# Side-chain replacements in a minibinder against a bacterial cupin

An exposed β-strand offers backbone hydrogen bonds to almost any partner strand, so a selective binder must also suit the surrounding side chains. On this target, a bacterial cupin domain-containing protein, those mixed hydrocarbon with polar and charged groups. All structures and binding effects here were computed, not measured.

Target sequence: GVKLMPHRHPEDRVYTVISGVFYIGVGEEFDDGKLEAHPPGAVVVLPGGTPHFHWAKSGEYVTQVTAIGPLGLEYLDPEDDPRNA

Starting 94-residue minibinder: MESPRVPPDEPGIRQIEYEFYPDKDSDKVKVKLIFRGYAIYFDVPKSKLLRAQNILLLRILKSFKSEDAVEEIVEFLEKLGIRVLDIEEAEGLN

Backbone model:
């Protein structure tokens, strides 16, 4: 499944899991052992500034994400930023 | 260029992202809704925000894989009496 390498936002984010299993890990390096699985209905609060990463380990998942804007994004390694390709 | 970084048809990470811009001097919240590579901008009364968001979630899920998803959601917002102010290309930020 799709992996998103460590990145962070200045603002707090709230994830609500709509479908699938939401795998999110906290840390500056991608580490499968740090991923936590969240089923549909889970709510995950990620404080601003927290480096984190994602993996669609169990297939597609859908989250609703909310934040007070404007929202920033910074990958810890710019080479991992999919926007830079 | 020998590094194969782009996997083909793997199951994805999908988001419906809301950025809220409240204004203490207004009864409205400005909303930036991002999904399917676009941001849709609109205002909604503070008193109706949660209801609008819940109704939109259900509608967005129906359109989620549609080739016309953004157009379908814009039309739905206008049917609800919510004027779309702008649309631009944008990616969800995860």
């Amino acid at each position: 499944g799709v992996k998103l390498m460590p990145h962070r936002h200045p603002e707090d984010r709230v994830y609500t899991v709509i479908s699938g299993v939401f795998y999110i890990g906290v840390g500056e390096e991608f580490d499968d052992g740090k991923l936590e699985a969240h089923p549909p209905g889970a709510v995950v609060v990620l404080p601003g500034g927290t480096p984190h990463f994602h993996w669609a380990k169990s297939g597609e998942y859908v989250t609703q994400v909310t934040a007070i804007g404007p929202l920033g994004l910074e990958y810890l390694d710019p080479e991992d930023d999919p926007r830079n390709a | 260029m020998e590094s194969p970084r782009v996997p083909p048809d793997e199951p994805g990470i999908r988001q419906i992202e809301y950025e809220f811009y409240p204004d203490k001097d207004s009864d409205k919240v400005k909303v930036k809704l991002i999904f399917r590579g676009y941001a849709i901008y609109f205002d909604v009364p503070k008193s109706k925000l949660l209801r609008a968001q819940n109704i939109l979630l259900l509608r967005i899920l129906k359109s989620f894989k549609s080739e016309d998803a953004v157009e379908e959601i814009v039309e739905f917002l206008e049917k609800l009496g919510i004027r779309v102010l702008d649309i631009e290309e944008a990616e969800g930020l995860n």

Residues belong to the binder unless marked as the target's. The binder's first strand paired with the target backbone from Tyr61 to Gly69, while its first helix and C-terminal tail made flanking contacts. Each mutant was built on, and compared with, the incumbent: the best design up to that point.

## p.Arg14Leu and p.Tyr21His

The predicted effect of p.Arg14Leu with p.Tyr21His was strongly negative. At opposite ends of the strand, Arg14 had formed a salt bridge with target Glu60, and Tyr21 had covered target Gly69 and Pro70. Leucine cannot make that bridge, but the mutant could not be placed reliably, leaving the cause uncertain.

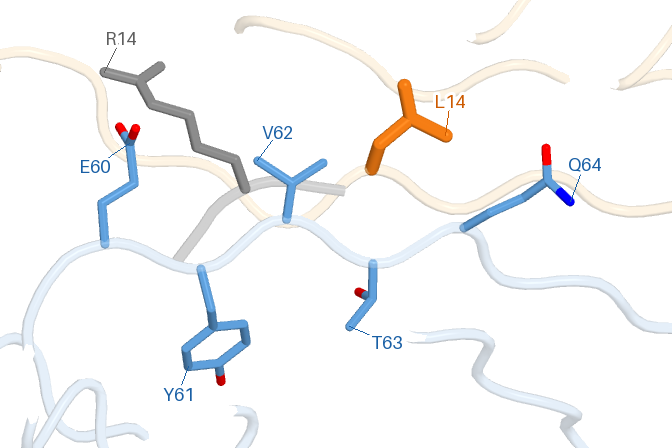
p.Arg14Leu overlaid on the incumbent's pose near target Glu60 and Val62, with the old side chain gray, the new orange and target residues blue. Only one of the repeated predictions is pictured each time, with dashes for its possible hydrogen bonds; only those that persist from model to model count as bonds in the text.

## p.Gln53Phe and p.Asn94Asp

With p.Gln53Phe and p.Asn94Asp, the design was predicted to bind worse. Helix residue Phe53 made fuller contact with target Gln64 and Thr66. However, the terminal residue lost backbone hydrogen bonds to target Tyr15, His52 and His54, and Glu17 lost its salt bridge to target Arg13.

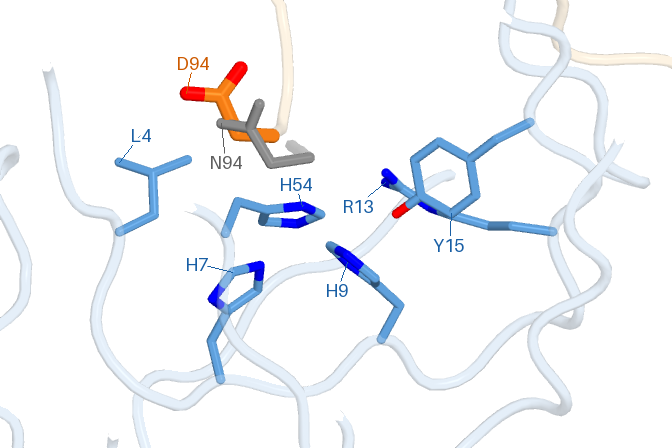
p.Asn94Asp among target Leu4, His7, Tyr15 and His54.

## p.Pro11Phe and p.Tyr21Gly

The mutant carrying p.Pro11Phe and p.Tyr21Gly was far inferior by the score. Loop residue 11 exchanged target Gly59 for target Val2. Gly21 made no lasting contact, and Pro22 left target Ile68, suggesting that this end of the strand had loosened.

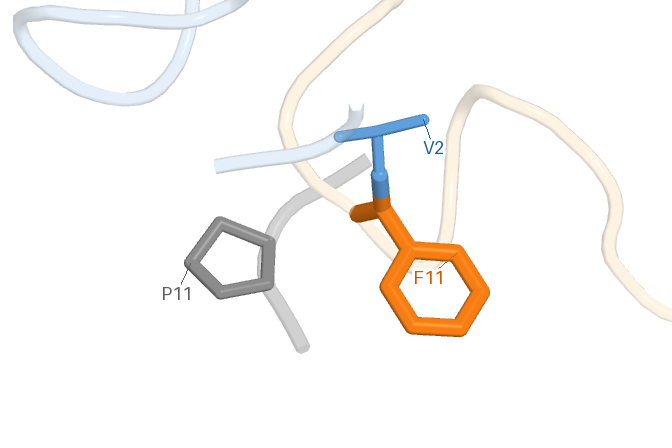
p.Pro11Phe near target Val2, with the old binder overlaid on the new pose.

## p.Tyr18Ala and p.Tyr21Phe

Together, p.Tyr18Ala and p.Tyr21Phe had a negative predicted effect. Phe21 preserved the tyrosine's contacts, whereas Ala18 kept its backbone pairing but no longer reached target Gln64 and Thr66. Losing that mid-strand ring was the likelier cost, although the Glu17 salt bridge also disappeared.

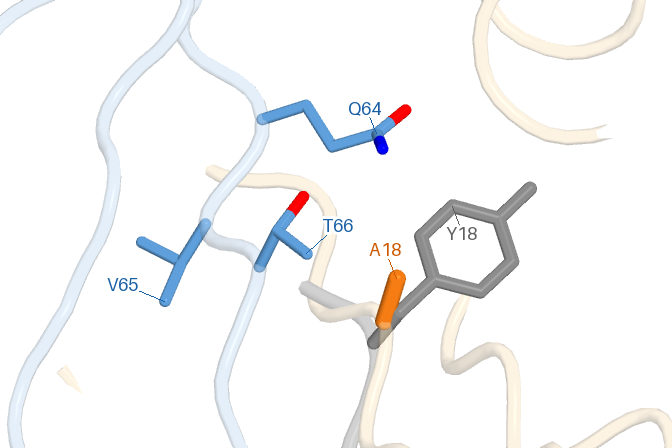
p.Tyr18Ala opposite target Gln64, Val65 and Thr66.

## p.Ile13Leu and p.Leu93Tyr

Worse binding was predicted for p.Ile13Leu with p.Leu93Tyr. Ile13 had nestled among target Val2, Leu4 and Tyr61; leucine, perhaps because it branches differently, met only the last. In the tail, Tyr93 traded target Leu71 for target Arg83. Neighboring Gly12 and Asn94 both lost hydrogen bonds.

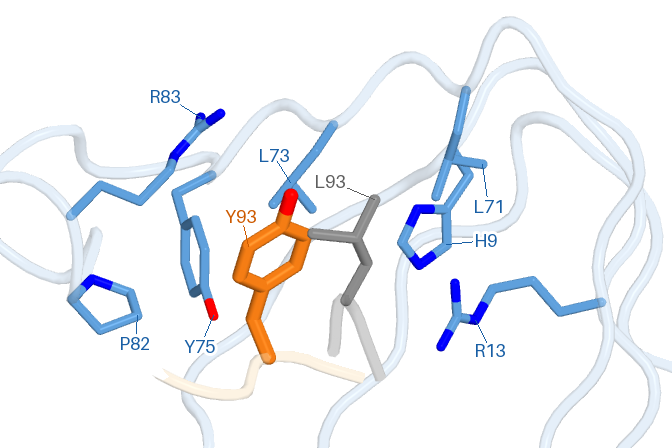
p.Leu93Tyr near target Leu71, Leu73 and Arg83.

## p.Tyr18Phe and p.Phe20Glu

Combining p.Tyr18Phe and p.Phe20Glu gave a strongly negative predicted effect. Backbone pairing survived, but both side chains lost contact with target Thr66. Glutamate found no salt-bridge partner and probably suited the threonine's methyl group less well than a nonpolar ring had.

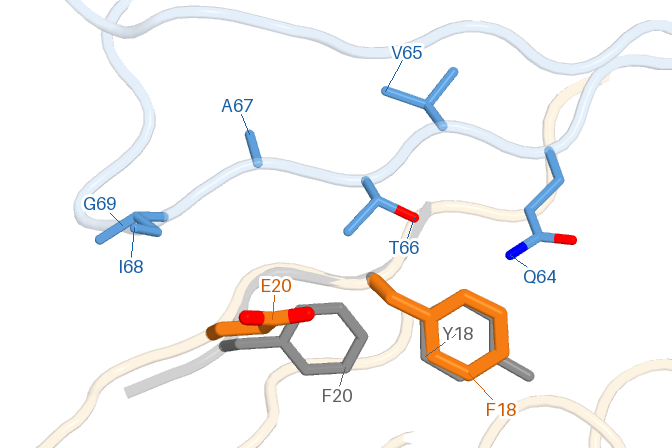
p.Tyr18Phe and p.Phe20Glu along target Gln64 to Gly69.

## p.Pro11Met and p.Ile13Met

Predicted binding was essentially unchanged by p.Pro11Met and p.Ile13Met, and neither was kept. Met11 took over the contact with target Val2, while Met13 retained target Leu4 and Tyr61 and added target His54, Trp55 and Ala56. Wider contact brought no evident advantage.

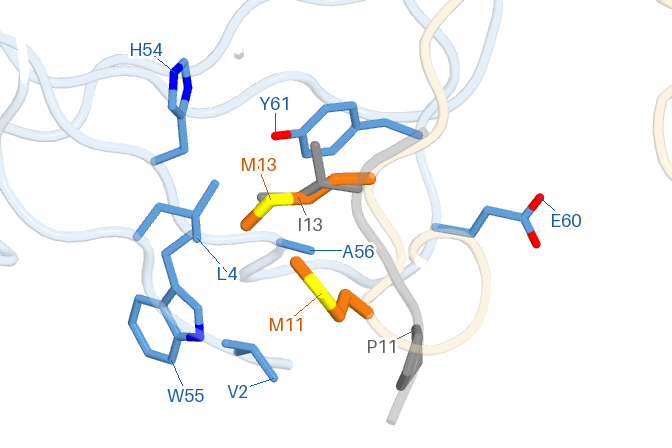
p.Ile13Met and p.Pro11Met near target Val2, Leu4, Trp55 and Tyr61.

## p.Arg5Lys and p.Leu61Ile

The predicted effect of p.Arg5Lys with p.Leu61Ile was neutral, so the incumbent stayed. Loop residue 5 had no persistent target contact in either form. On the helix, isoleucine met target Ile18 as leucine had, preserving a hydrophobic pairing.

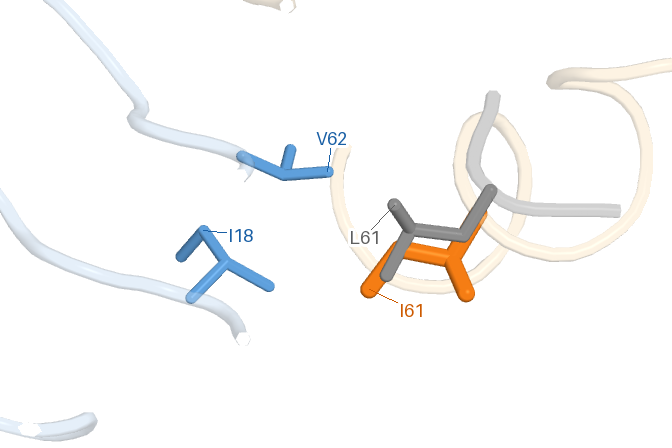
p.Leu61Ile beside target Ile18 and Val62.

## p.Gln15Asn and p.Ile16Phe

By the score, p.Gln15Asn with p.Ile16Phe was inferior. The shorter Asn15 left target Val65 and hydrogen-bonded to target Thr63. Phe16 added contacts with target Ile18, Val62 and Gln64, but Arg14 lost its contact with that valine, so the ring may have crowded its strand neighbor.

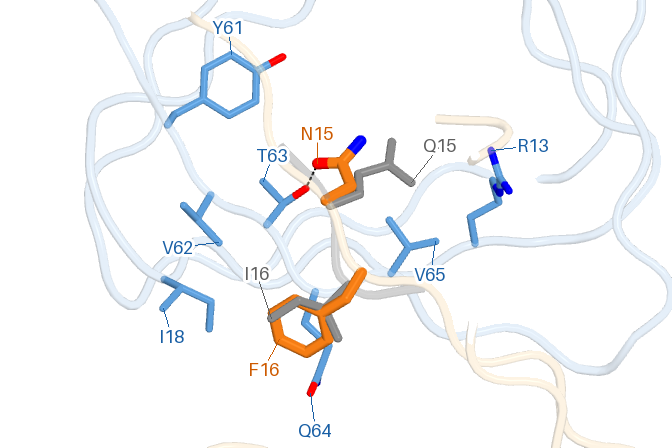
p.Ile16Phe and p.Gln15Asn near target Ile18 and Val62 to Val65.

## p.Gln15Glu and p.Tyr18Phe

The mutant with p.Gln15Glu and p.Tyr18Phe was predicted to bind better and became the incumbent. Glu15 stayed against target Val65 and gained a salt bridge to target Arg13. Phe18 lost target Thr66 but kept target Gln64, to which Gln53 now hydrogen-bonded. Charge pairing plausibly helped, though neither replacement was isolated. The tolerance of Phe18 here pointed to Glu20 as the earlier liability.

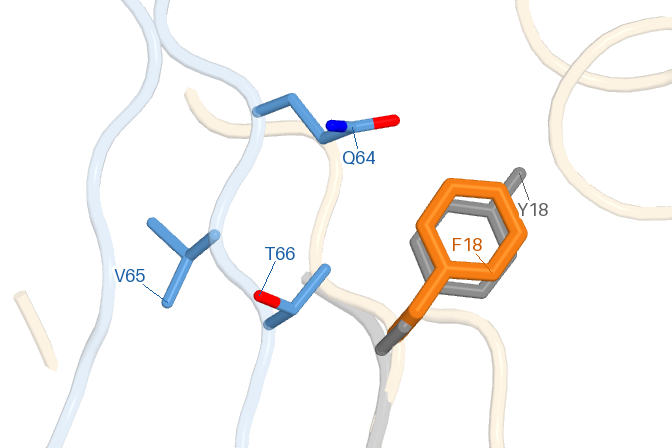
p.Tyr18Phe opposite target Gln64, Val65 and Thr66.

## p.Ile16Gly and p.Leu93Ala

Far worse binding was predicted for p.Ile16Gly with p.Leu93Ala, and no dependable model of the complex emerged. Ile16 had paired with target Thr63 and Val65, and Leu93 had rested on target Leu71 and Leu73. Glycine's flexibility may have destabilized the pairing strand.

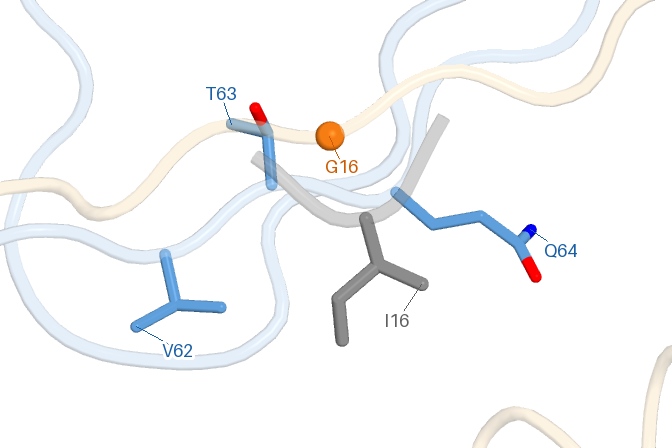
p.Ile16Gly overlaid on the incumbent's pose beside target Val62 to Gln64.

## p.Arg14Ala and p.Ile16Met

The replacements p.Arg14Ala and p.Ile16Met made the design greatly inferior by the score. Ala14 retained backbone pairing but lost the salt bridge to target Glu60 and contact with target Val62. Glu15 also lost its bridge. Met16 reached target Gln64, apparently too little compensation.

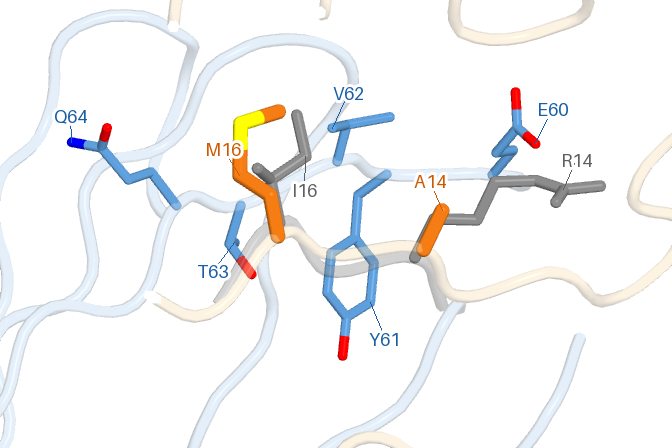
p.Arg14Ala and p.Ile16Met along target Glu60 to Gln64.

## p.Ile73Val and p.Leu93Asn

For p.Ile73Val with p.Leu93Asn, the predicted effect was negative. Position 73, on the second helix, lay outside the interface. Asn93 only grazed target Leu71 and Leu73, whose hydrocarbon probably suited a polar amide poorly.

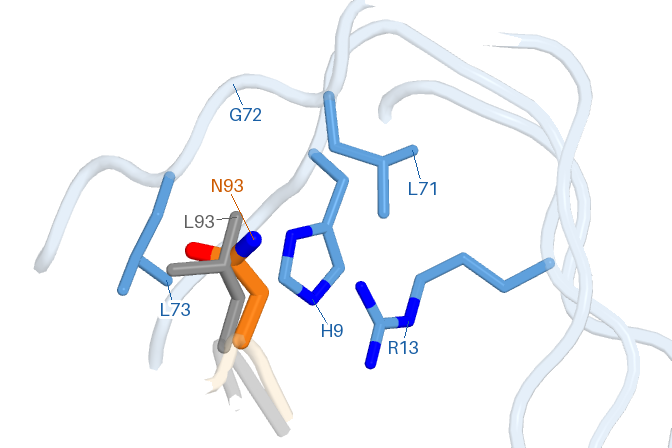
p.Leu93Asn near target His9, Arg13, Leu71 and Leu73.

## p.Ile13Tyr and p.Asn94Tyr

With p.Ile13Tyr and p.Asn94Tyr, the mutant was predicted to bind much worse. Tyr13 lost target Val2 and Leu4, while Tyr94 gave up the terminal hydrogen bonds and merely brushed the target. Either ring may have been too bulky for the space around target Leu4.

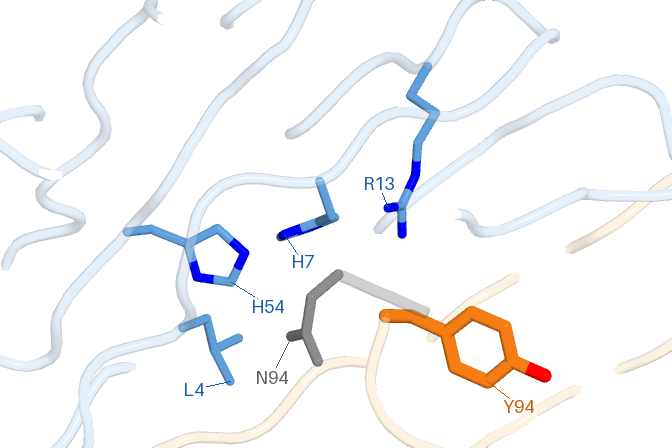
p.Asn94Tyr among target Leu4, His7, Arg13 and His54.

## p.Phe20Leu and p.Leu93Ala

By the score, p.Phe20Leu with p.Leu93Ala was about level with the incumbent, which was retained. Leu20 still met target Thr66, and the helix gained contacts. Ala93 disengaged, and Asn94 lost some hydrogen bonds. Gains and losses may have cancelled; the result also implicated Gly16 in the earlier Ala93 mutant.

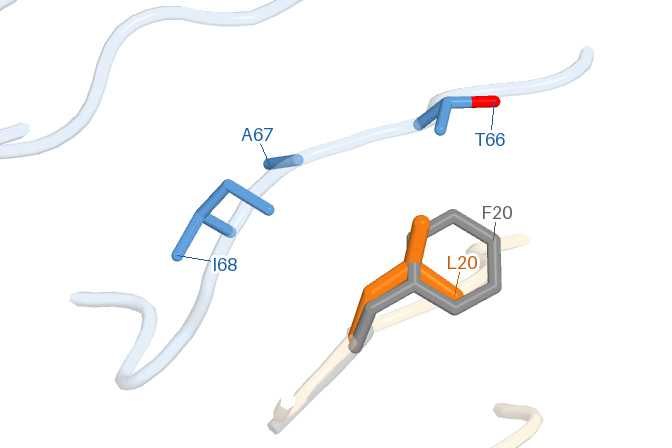
p.Phe20Leu beside target Thr66, Ala67 and Ile68.

## p.Glu19Arg and p.Phe64Met

A strongly negative predicted effect followed p.Glu19Arg and p.Phe64Met. On the strand, Arg19 bridged to target Glu11 but approached the positive target Arg13. On the helix, Met64 lost target Val62, and Pro22 and Leu93 also lost contacts. Repulsion, poorer packing or both could have been responsible.

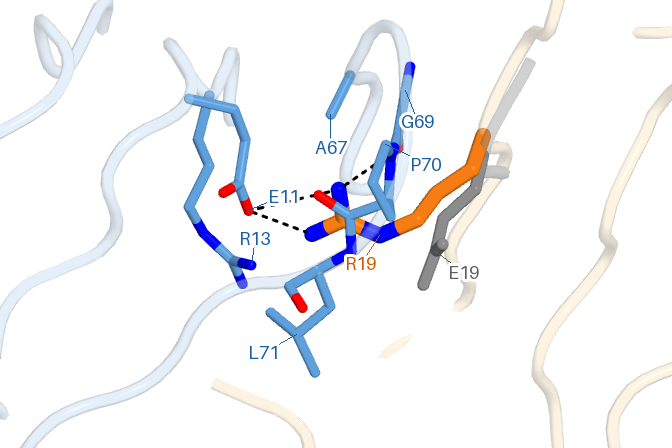
p.Glu19Arg near target Glu11, Arg13, Pro70 and Leu71.

## p.Glu15Tyr and p.Phe20Met

The pair p.Glu15Tyr and p.Phe20Met proved far inferior by the score. Met20 preserved contact with target Thr66, as did Tyr15 with target Val65. However, neither position 15 nor Glu17 now bridged to target Arg13, and leaving that charge unpaired was a plausible cost.

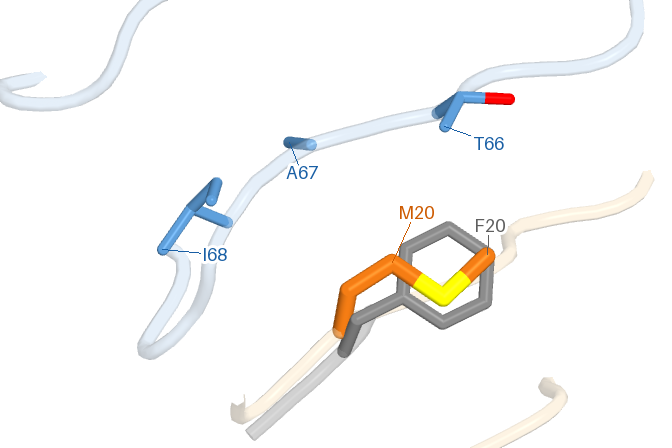
p.Phe20Met beside target Thr66, Ala67 and Ile68.

## p.Glu17Thr and p.Phe20Leu

The predicted effect of p.Glu17Thr with p.Phe20Leu was positive, and both were kept. Thr17 stayed on target Val65, leaving Glu15 to pair with target Arg13. Leu20 maintained contact with target Thr66, to which Gln53 now hydrogen-bonded. Threonine's preference for β-strands or leucine's smaller size may have helped, even though Asn94 lost bonds to target Tyr15 and His52.

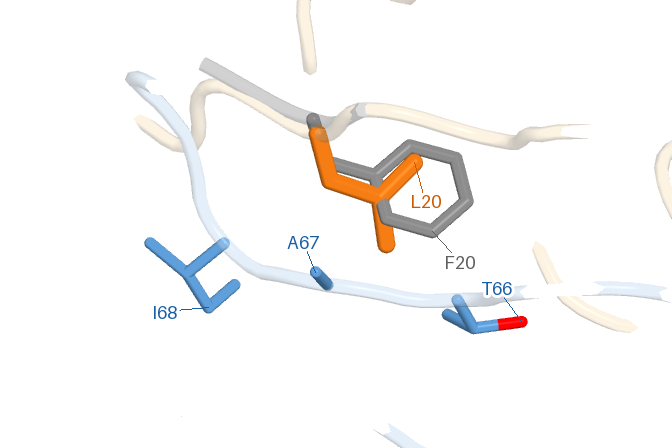
p.Phe20Leu alongside target Thr66 to Ile68.

## The final design and the target's preferences

The best design carried p.Gln15Glu, p.Glu17Thr, p.Tyr18Phe and p.Phe20Leu, and was predicted to bind far better than the start.

Final sequence: MESPRVPPDEPGIREITFELYPDKDSDKVKVKLIFRGYAIYFDVPKSKLLRAQNILLLRILKSFKSEDAVEEIVEFLEKLGIRVLDIEEAEGLN

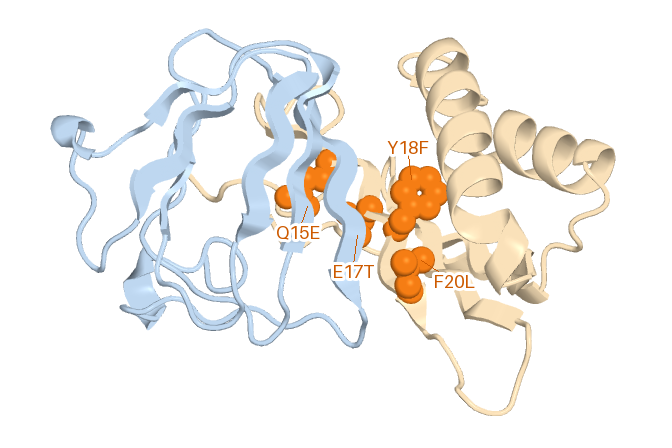
The final complex, with the target pale blue, the binder pale orange and side chains that differ from the start as orange spheres.

Because replacements came in pairs, preferences at single positions remained inferences. The predictions favored continuous backbone pairing from Gly12 to Leu20, with Arg14 facing target Glu60 and Glu15 facing target Arg13. With Glu15 present, neutral threonine served at 17. They also favored an aliphatic side chain such as isoleucine at 13 and 16, aromatic rings at 18 and 21, and leucine or phenylalanine at 20. Hydrophobic Leu57, Leu61 and Phe64 covered target Ile18 and Val62, while Leu93 and Asn94 held the tail against the target.

The predictions disfavored mutants with glycine in the strand, no positive charge at 14, arginine at 19, glutamate at 20, asparagine at 93, or bulky rings at 13, 16, 93 or 94.